Biochemist: The target is a cupin type-2 domain-containing protein from Rhodococcus.

Target sequence: MPGEVMRRVVTVEVDGRSKIALNEEVSAGSYYQEIWAHDDVDQLGSDPGTEPHATVPAPGQTRFRMVSVPPHSEVQAEVAEIVARGEDVRLVMETDEEGWHRTETLDYVYVLDGPVELLVDDESVVIEPGDTVVQRSTNHAWRNHGDEPIRLLVFMAALR

Starting nanobody, numbered sequentially: QVQLVESGGGSAQPGGSLRLSCAVSGSTDNIHNAGWFRQAPGKQRELVARIFKESDKTNYADSVKGRFTISRDNGWNTVYLQSNSLKPEDSAVYYCNVDKFDEEDGYDFEYWGQGTQVTVSS

Folding the sequences together gives this model.
Amino acid sequence: MPGEVMRRVVTVEVDGRSKIALNEEVSAGSYYQEIWAHDDVDQLGSDPGTEPHATVPAPGQTRFRMVSVPPHSEVQAEVAEIVARGEDVRLVMETDEEGWHRTETLDYVYVLDGPVELLVDDESVVIEPGDTVVQRSTNHAWRNHGDEPIRLLVFMAALR
Amino acid sequence: QVQLVESGGGSAQPGGSLRLSCAVSGSTDNIHNAGWFRQAPGKQRELVARIFKESDKTNYADSVKGRFTISRDNGWNTVYLQSNSLKPEDSAVYYCNVDKFDEEDGYDFEYWGQGTQVTVSS
Repeated sequence: MPGEVMRRVVTVEVDGRSKIALNEEVSAGSYYQEIWAHDDVDQLGSDPGTEPHATVPAPGQTRFRMVSVPPHSEVQAEVAEIVARGEDVRLVMETDEEGWHRTETLDYVYVLDGPVELLVDDESVVIEPGDTVVQRSTNHAWRNHGDEPIRLLVFMAALR
Repeated sequence: QVQLVESGGGSAQPGGSLRLSCAVSGSTDNIHNAGWFRQAPGKQRELVARIFKESDKTNYADSVKGRFTISRDNGWNTVYLQSNSLKPEDSAVYYCNVDKFDEEDGYDFEYWGQGTQVTVSS
């Protein structure tokens, strides 16, 4: 069922002993849920971890997220409305996961729901639940031709 | 912007063929890809075939591989779907789709035709 509660478990070391720092539900989000964000690998205990962060990590940063890809007909309907108002699509839509975009990141993706079409510049492939994708900083788009949102589990590491 | 008009639909016997055409009027500049989708009553719309402008690579639904062929003329003014060995389960409204990439906005604008009915007798 869509809308299952996702939990995160985060570990920490305190006084030389391993502990569970967090065992909690992940906060809901419109386009994705931030499971963990890491801004400095040398500062493990000081990262805010769970707070909203910029969509694209900066060099040395990582992001771990559950991404929701809405039905593409809904995305296209929203785009048409934005264009009809004379507004800039990139400025109005706060996420670029459903449209064409490229980030300077290495992304590891596990696909929970499908089918979903992954388009690159000159070809596409249909991805099924349980499939994996390695995005090597390429221009791409995700197209969900179904009528229900689909979930992607995404780890992103910024390139230098 | 573009307008799309499908033609070539109609009735067929099992094992028959139909050639669908999608006339593209307006500028064909910046077309990224074109496709054919179909929707049967009570089912969600599904991708049937897609063709990319720069590579001419194609992608087909498993259900039509080996039977259907997407193609286009050199100017991308017409996109075709040659539908052979038709089956009753191919009955649906077929829609032409064109993605034009808008370099300024960095977003595809999808254009759709009104659809053409294909009916294969059972």

Structural biologist: All structures and binding outcomes here are computational predictions, and none has been measured.

Biochemist: The first round is R50S. What does the binder's Arg50 touch?

Structural biologist: From CDR2, it forms a salt bridge with the target's Glu117 and rests against Leu119, close to the like-charged Arg143. With serine, predicted binding is sharply reduced. The variant cannot be placed reliably, probably because serine has neither the reach nor the charge to pair with Glu117. The starting design remains the baseline.

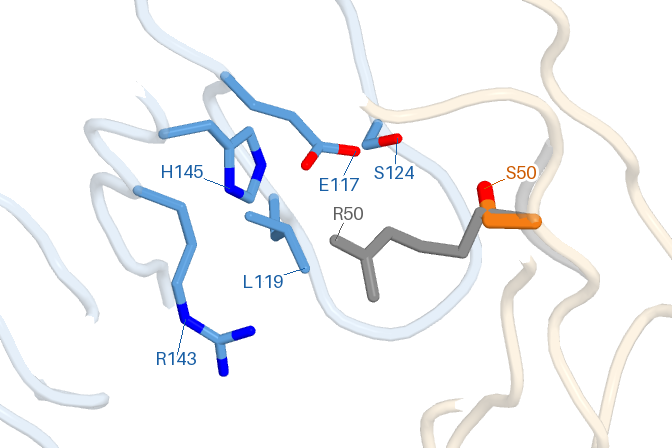
R50S overlaid on the baseline's pose near target Glu117, Leu119 and Arg143, with the old side chain gray, the new one orange and target residues blue. The close-ups each come from a single predicted structure, whose polar contacts are dashed; the text goes by what most predictions agree on, which may be fewer bonds.

Biochemist: What about F101Y, in CDR3?

Structural biologist: Phe101 has no consistent contact with the target. The edit is computed to be favorable and joins the baseline. Tyr101 only grazes the target's Arg90. Its hydroxyl may suit an exposed position, but so faint a contact explains little.

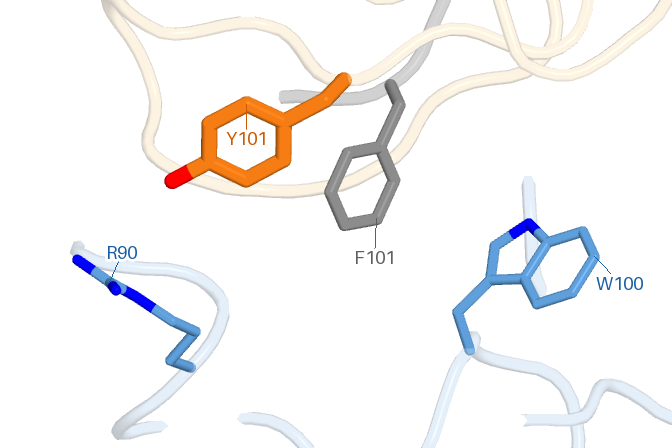
F101Y with target Arg90 and Trp100.

Biochemist: And D99E, which lengthens an acidic side chain?

Structural biologist: Asp99, in CDR3, hydrogen-bonds to the target's Trp100 and forms a salt bridge with Arg143. The predicted effect is negative, so aspartate stays. Glutamate keeps the bridge but loses the hydrogen bond and approaches the target's Glu98. The extra length seems to put its charge in a less suitable place.

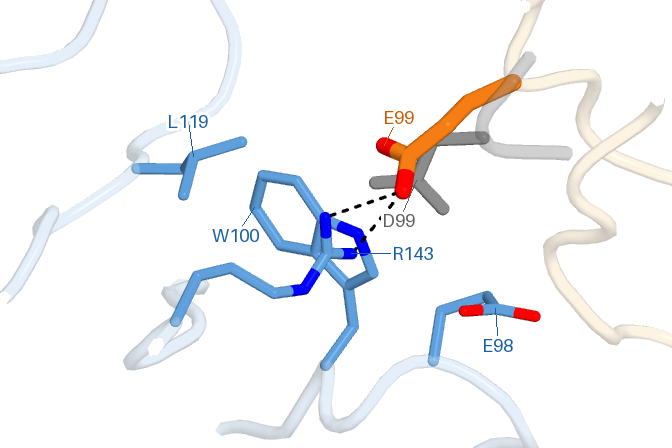
D99E with target Glu98, Trp100 and Arg143.

Biochemist: How does D108W fare?

Structural biologist: Asp108, also in CDR3, lies against the target's Trp100. The variant is predicted to bind far worse and is dropped. No dependable pose emerges, so I can only infer that a bulky indole is a poor substitute for a small, polar carboxylate here.

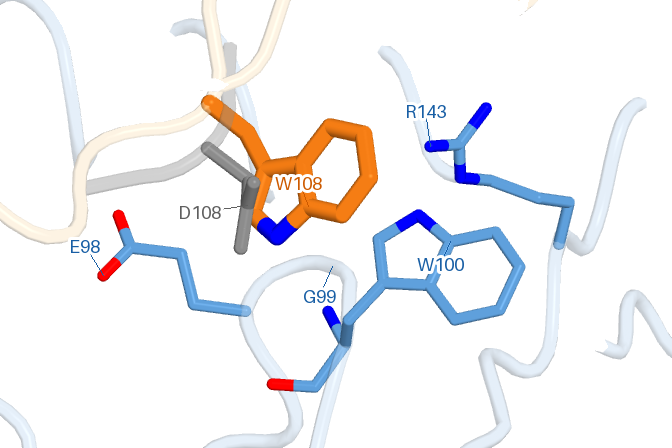
D108W with target Glu98, Gly99, Trp100 and Arg143.

Biochemist: What happens with K57I, in CDR2?

Structural biologist: Lys57 lies along the target's Glu123 and makes a salt bridge with it. Isoleucine is computed to be strongly unfavorable, so lysine stays. The binding arrangement becomes uncertain. A branched hydrocarbon is probably a poor partner for the target's acidic stretch from Asp121 to Glu123.

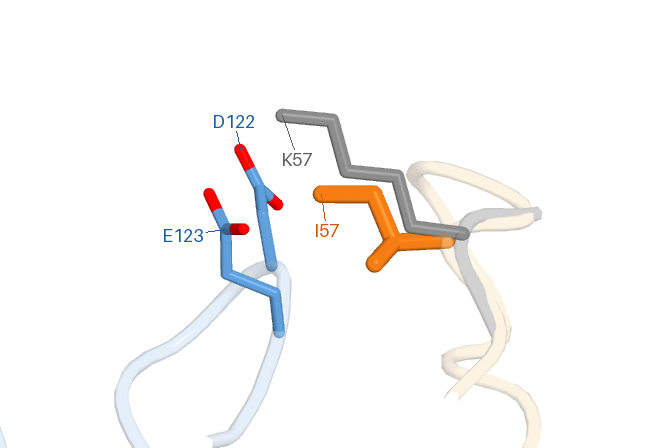
K57I overlaid on the baseline's pose near target Asp122 and Glu123.

Biochemist: Y107F removes a hydroxyl in CDR3. What is around it?

Structural biologist: Tyr107 sits against the target's Val79, Val89 and Arg90. Predicted binding is reduced, and the baseline holds. Phenylalanine keeps the valines but loses Arg90, while the binder's Phe109 slips off the target's Val83. Although the binder's Arg50 gains a hydrogen bond to the target's His145, the hydroxyl seems to help seat this loop.

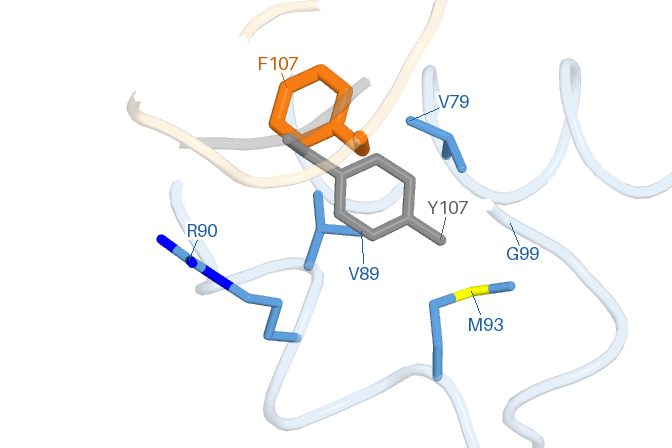
Y107F with target Val79, Val89 and Arg90.

Biochemist: What does D105Y do, in the same loop?

Structural biologist: Asp105 makes no lasting contact with the target. With tyrosine, the design is predicted to bind better and becomes the baseline. The new ring meets Val83 on a target helix, probably covering nonpolar surface that a carboxylate could not use.

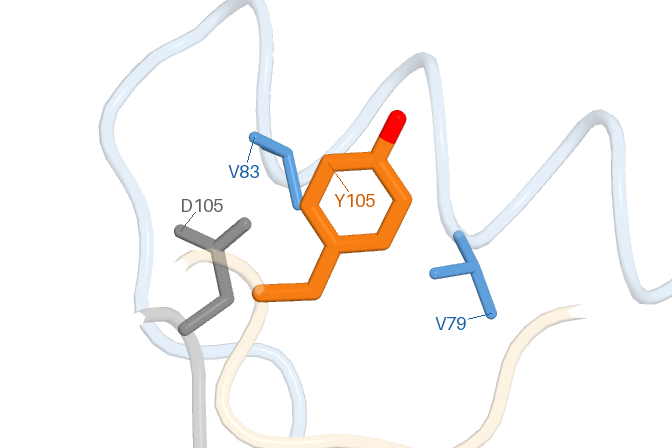
D105Y with target Val79 and Val83.

Biochemist: E54K reverses a charge in CDR2. What follows?

Structural biologist: Glu54 just brushes the target's Asp122. Predicted binding is improved, and the edit is carried forward. Lys54 finds no regular partner, so the likely benefit is relief of repulsion near the acidic stretch. Elsewhere, the binder's Leu47 meets the target's Val126, and its Ser55 gains a hydrogen bond to Asp122, while its Gln44 and Phe52 lose the target's Asp147 and Ser124, respectively.

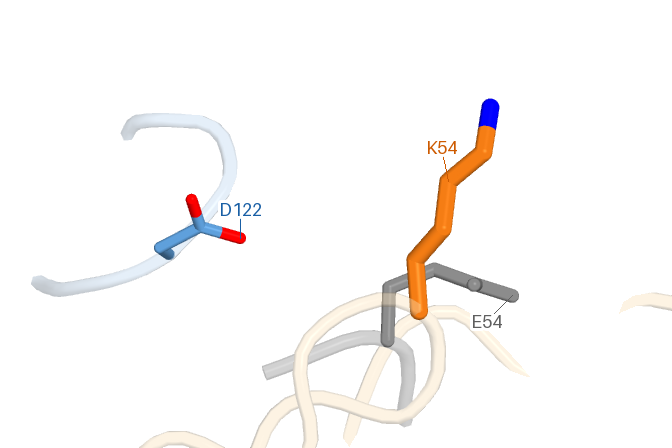
E54K with target Asp122.

Biochemist: What about D99G?

Structural biologist: Asp99 still bonds to the target's Trp100 and pairs with Arg143. This edit is computed to be unfavorable and is not kept. Glycine makes neither interaction, and CDR2 contacts rearrange. Taken with the glutamate result, this suggests that both the charge and the length of aspartate matter.

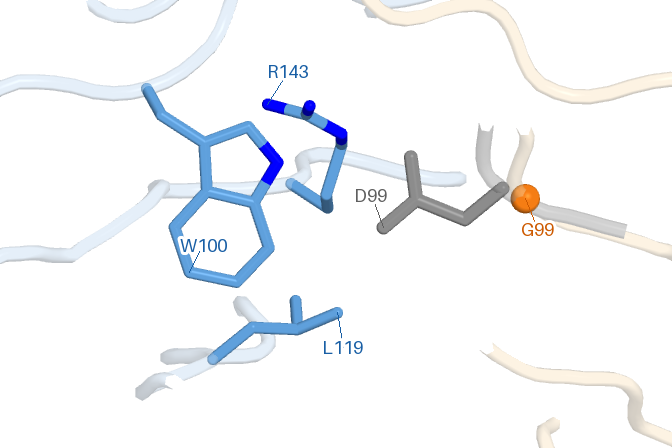
D99G with target Trp100, Leu119 and Arg143.

Biochemist: And K57Y?

Structural biologist: In the current baseline, Lys57 rests against the target's Asp122, without the earlier salt bridge. The predicted effect is strongly negative, leaving the baseline as it is. As with isoleucine, no trustworthy pose is found. Both replacements remove a flexible, positive side chain beside acidic residues, so general charge attraction may matter more than any particular bridge.

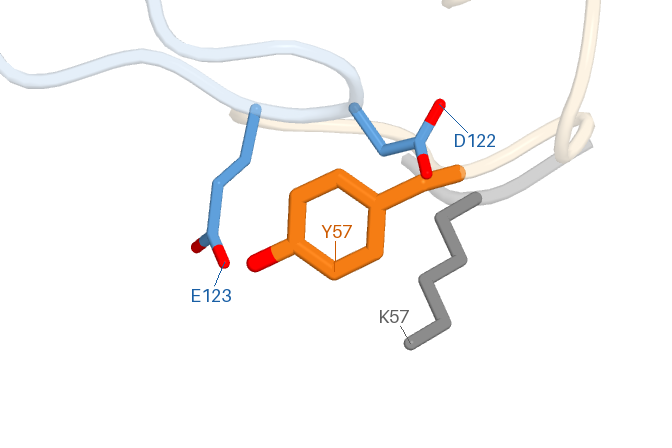
K57Y with target Asp122 and Glu123.

Biochemist: How does D108S turn out?

Structural biologist: Asp108 now hydrogen-bonds to the backbone of the target's Trp100 as well as lying against that residue. Predicted binding is reduced, so aspartate is retained. Serine only skims the target's Gln76 and Trp100, and the hydrogen bond disappears. Since tryptophan also fares poorly, the site seems to call for the carboxylate itself, beyond simply a small side chain.

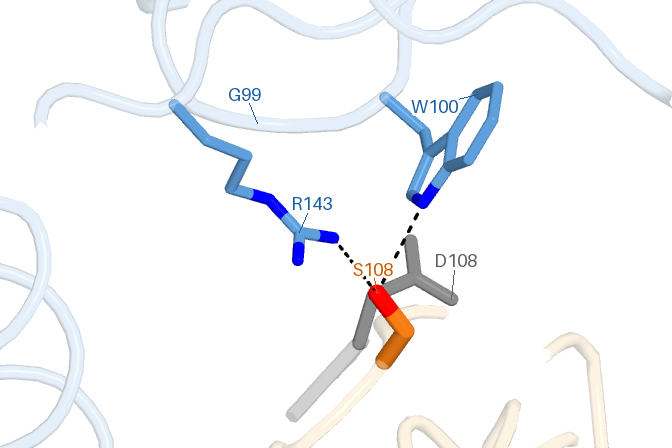
D108S with target Gly99, Trp100 and Arg143.

Biochemist: What comes of N59S, in CDR2?

Structural biologist: Asn59 hydrogen-bonds to the backbone of the target's Ser124. Predicted binding is essentially unchanged, and the baseline keeps asparagine. Serine loses that bond and only lightly contacts the target's Glu123 and Ser124, which suggests the bond contributes little.

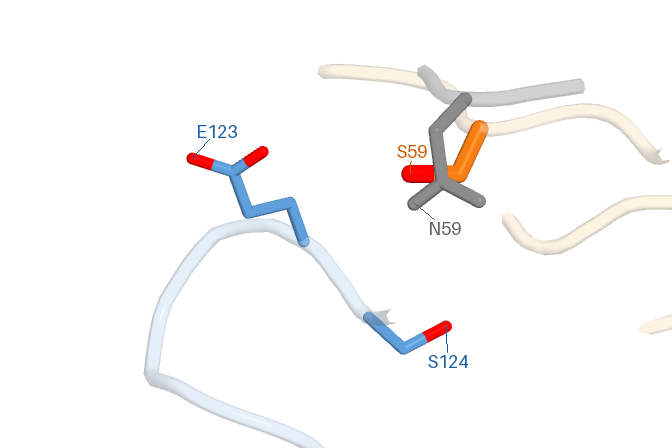
N59S with target Glu123 and Ser124.

Biochemist: What about Y107L?

Structural biologist: Tyr107 by now nestles among the target's Val75, Val79, Val89 and Gly99, hydrogen-bonding to Asp96 and the Gly99 backbone. The leucine variant is predicted to bind much worse and is set aside. It keeps only Val79 and Val89, and the binder's His32 loses the target's Trp100. Phenylalanine cost less, albeit on an earlier baseline, so both ring and hydroxyl probably contribute.

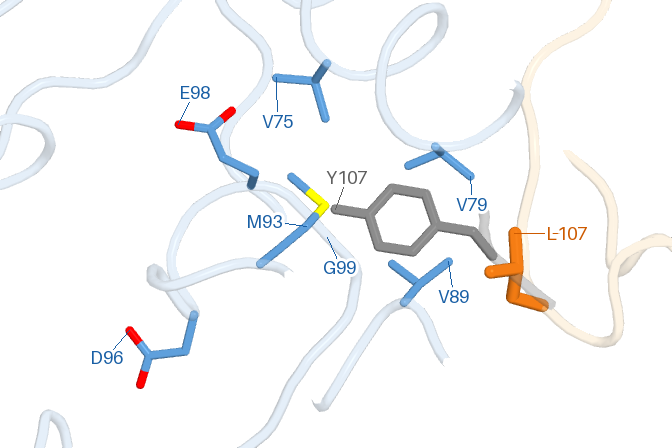
Y107L with target Val75, Val79, Val89, Asp96 and Gly99.

Biochemist: And F52S, in CDR2?

Structural biologist: Phe52 spreads across the target's Asp121, Asp122 and Glu123. The predicted effect is negative, so phenylalanine stays. Serine hardly reaches the aspartates, and the binder's Arg50 loses the target's Leu119, though its Lys57 regains the bridge to Glu123. The ring likely supplies a broad surface against this turn that serine cannot match.

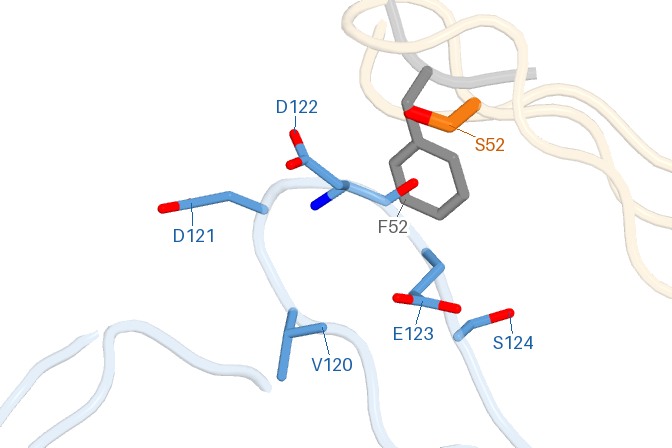
F52S with target Asp121, Asp122 and Glu123.

Biochemist: What does F109A do, in CDR3?

Structural biologist: Phe109 leans on Gln76 and Val79 in the target's helix. Alanine is computed to be highly unfavorable and is not adopted. It has only a glancing contact with Gln76, and the binder's Tyr105 loses the target's Ala80. The ring probably both covers the helix and supports the neighboring aromatics.

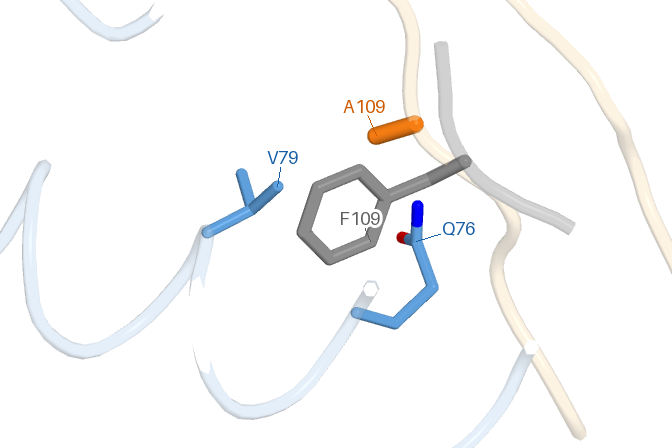
F109A with target Gln76 and Val79.

Biochemist: Which design comes out best overall?

Structural biologist: The one carrying E54K+F101Y+D105Y. It is predicted to bind far better than the start, with a confidently modelled interface.

Its sequence is: QVQLVESGGGSAQPGGSLRLSCAVSGSTDNIHNAGWFRQAPGKQRELVARIFKKSDKTNYADSVKGRFTISRDNGWNTVYLQSNSLKPEDSAVYYCNVDKYDEEYGYDFEYWGQGTQVTVSS

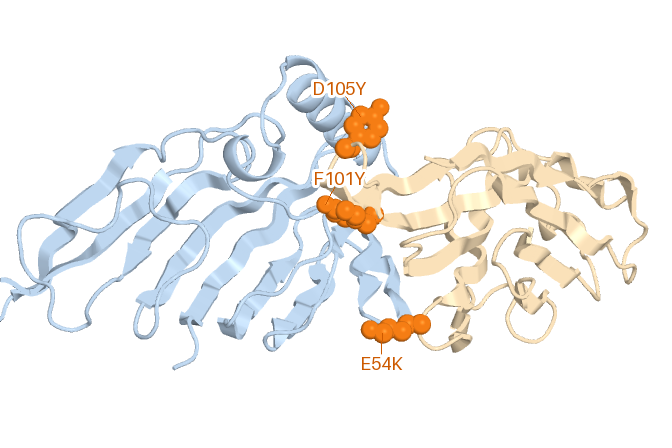
The final complex, with the target pale blue, the binder pale orange and the side chains that differ from the start as orange spheres.

Biochemist: So what does this target want from a binder?

Structural biologist: The predictions favor aromatic CDR3 side chains over the target's helical patch around Val79 and Val83: Tyr105, Phe109 and Tyr107, whose hydroxyl can also make hydrogen bonds. Beside the target's Trp100, they favor aspartates at binder positions 99 and 108, with Asp99 also pairing with the target's Arg143.

In CDR2, they favor Arg50 opposite the target's Glu117, and the Phe52 ring with lysines at 54 and 57 around the target's acidic stretch. Binder position 59 tolerates serine, and tyrosine is preferred to phenylalanine at 101 for unclear reasons.

The changes predicted to weaken binding, and so best avoided, are shrinking the interface aromatics, replacing Asp99 or Asp108, removing the positive charge at 50 or 57, and putting glutamate back at 54.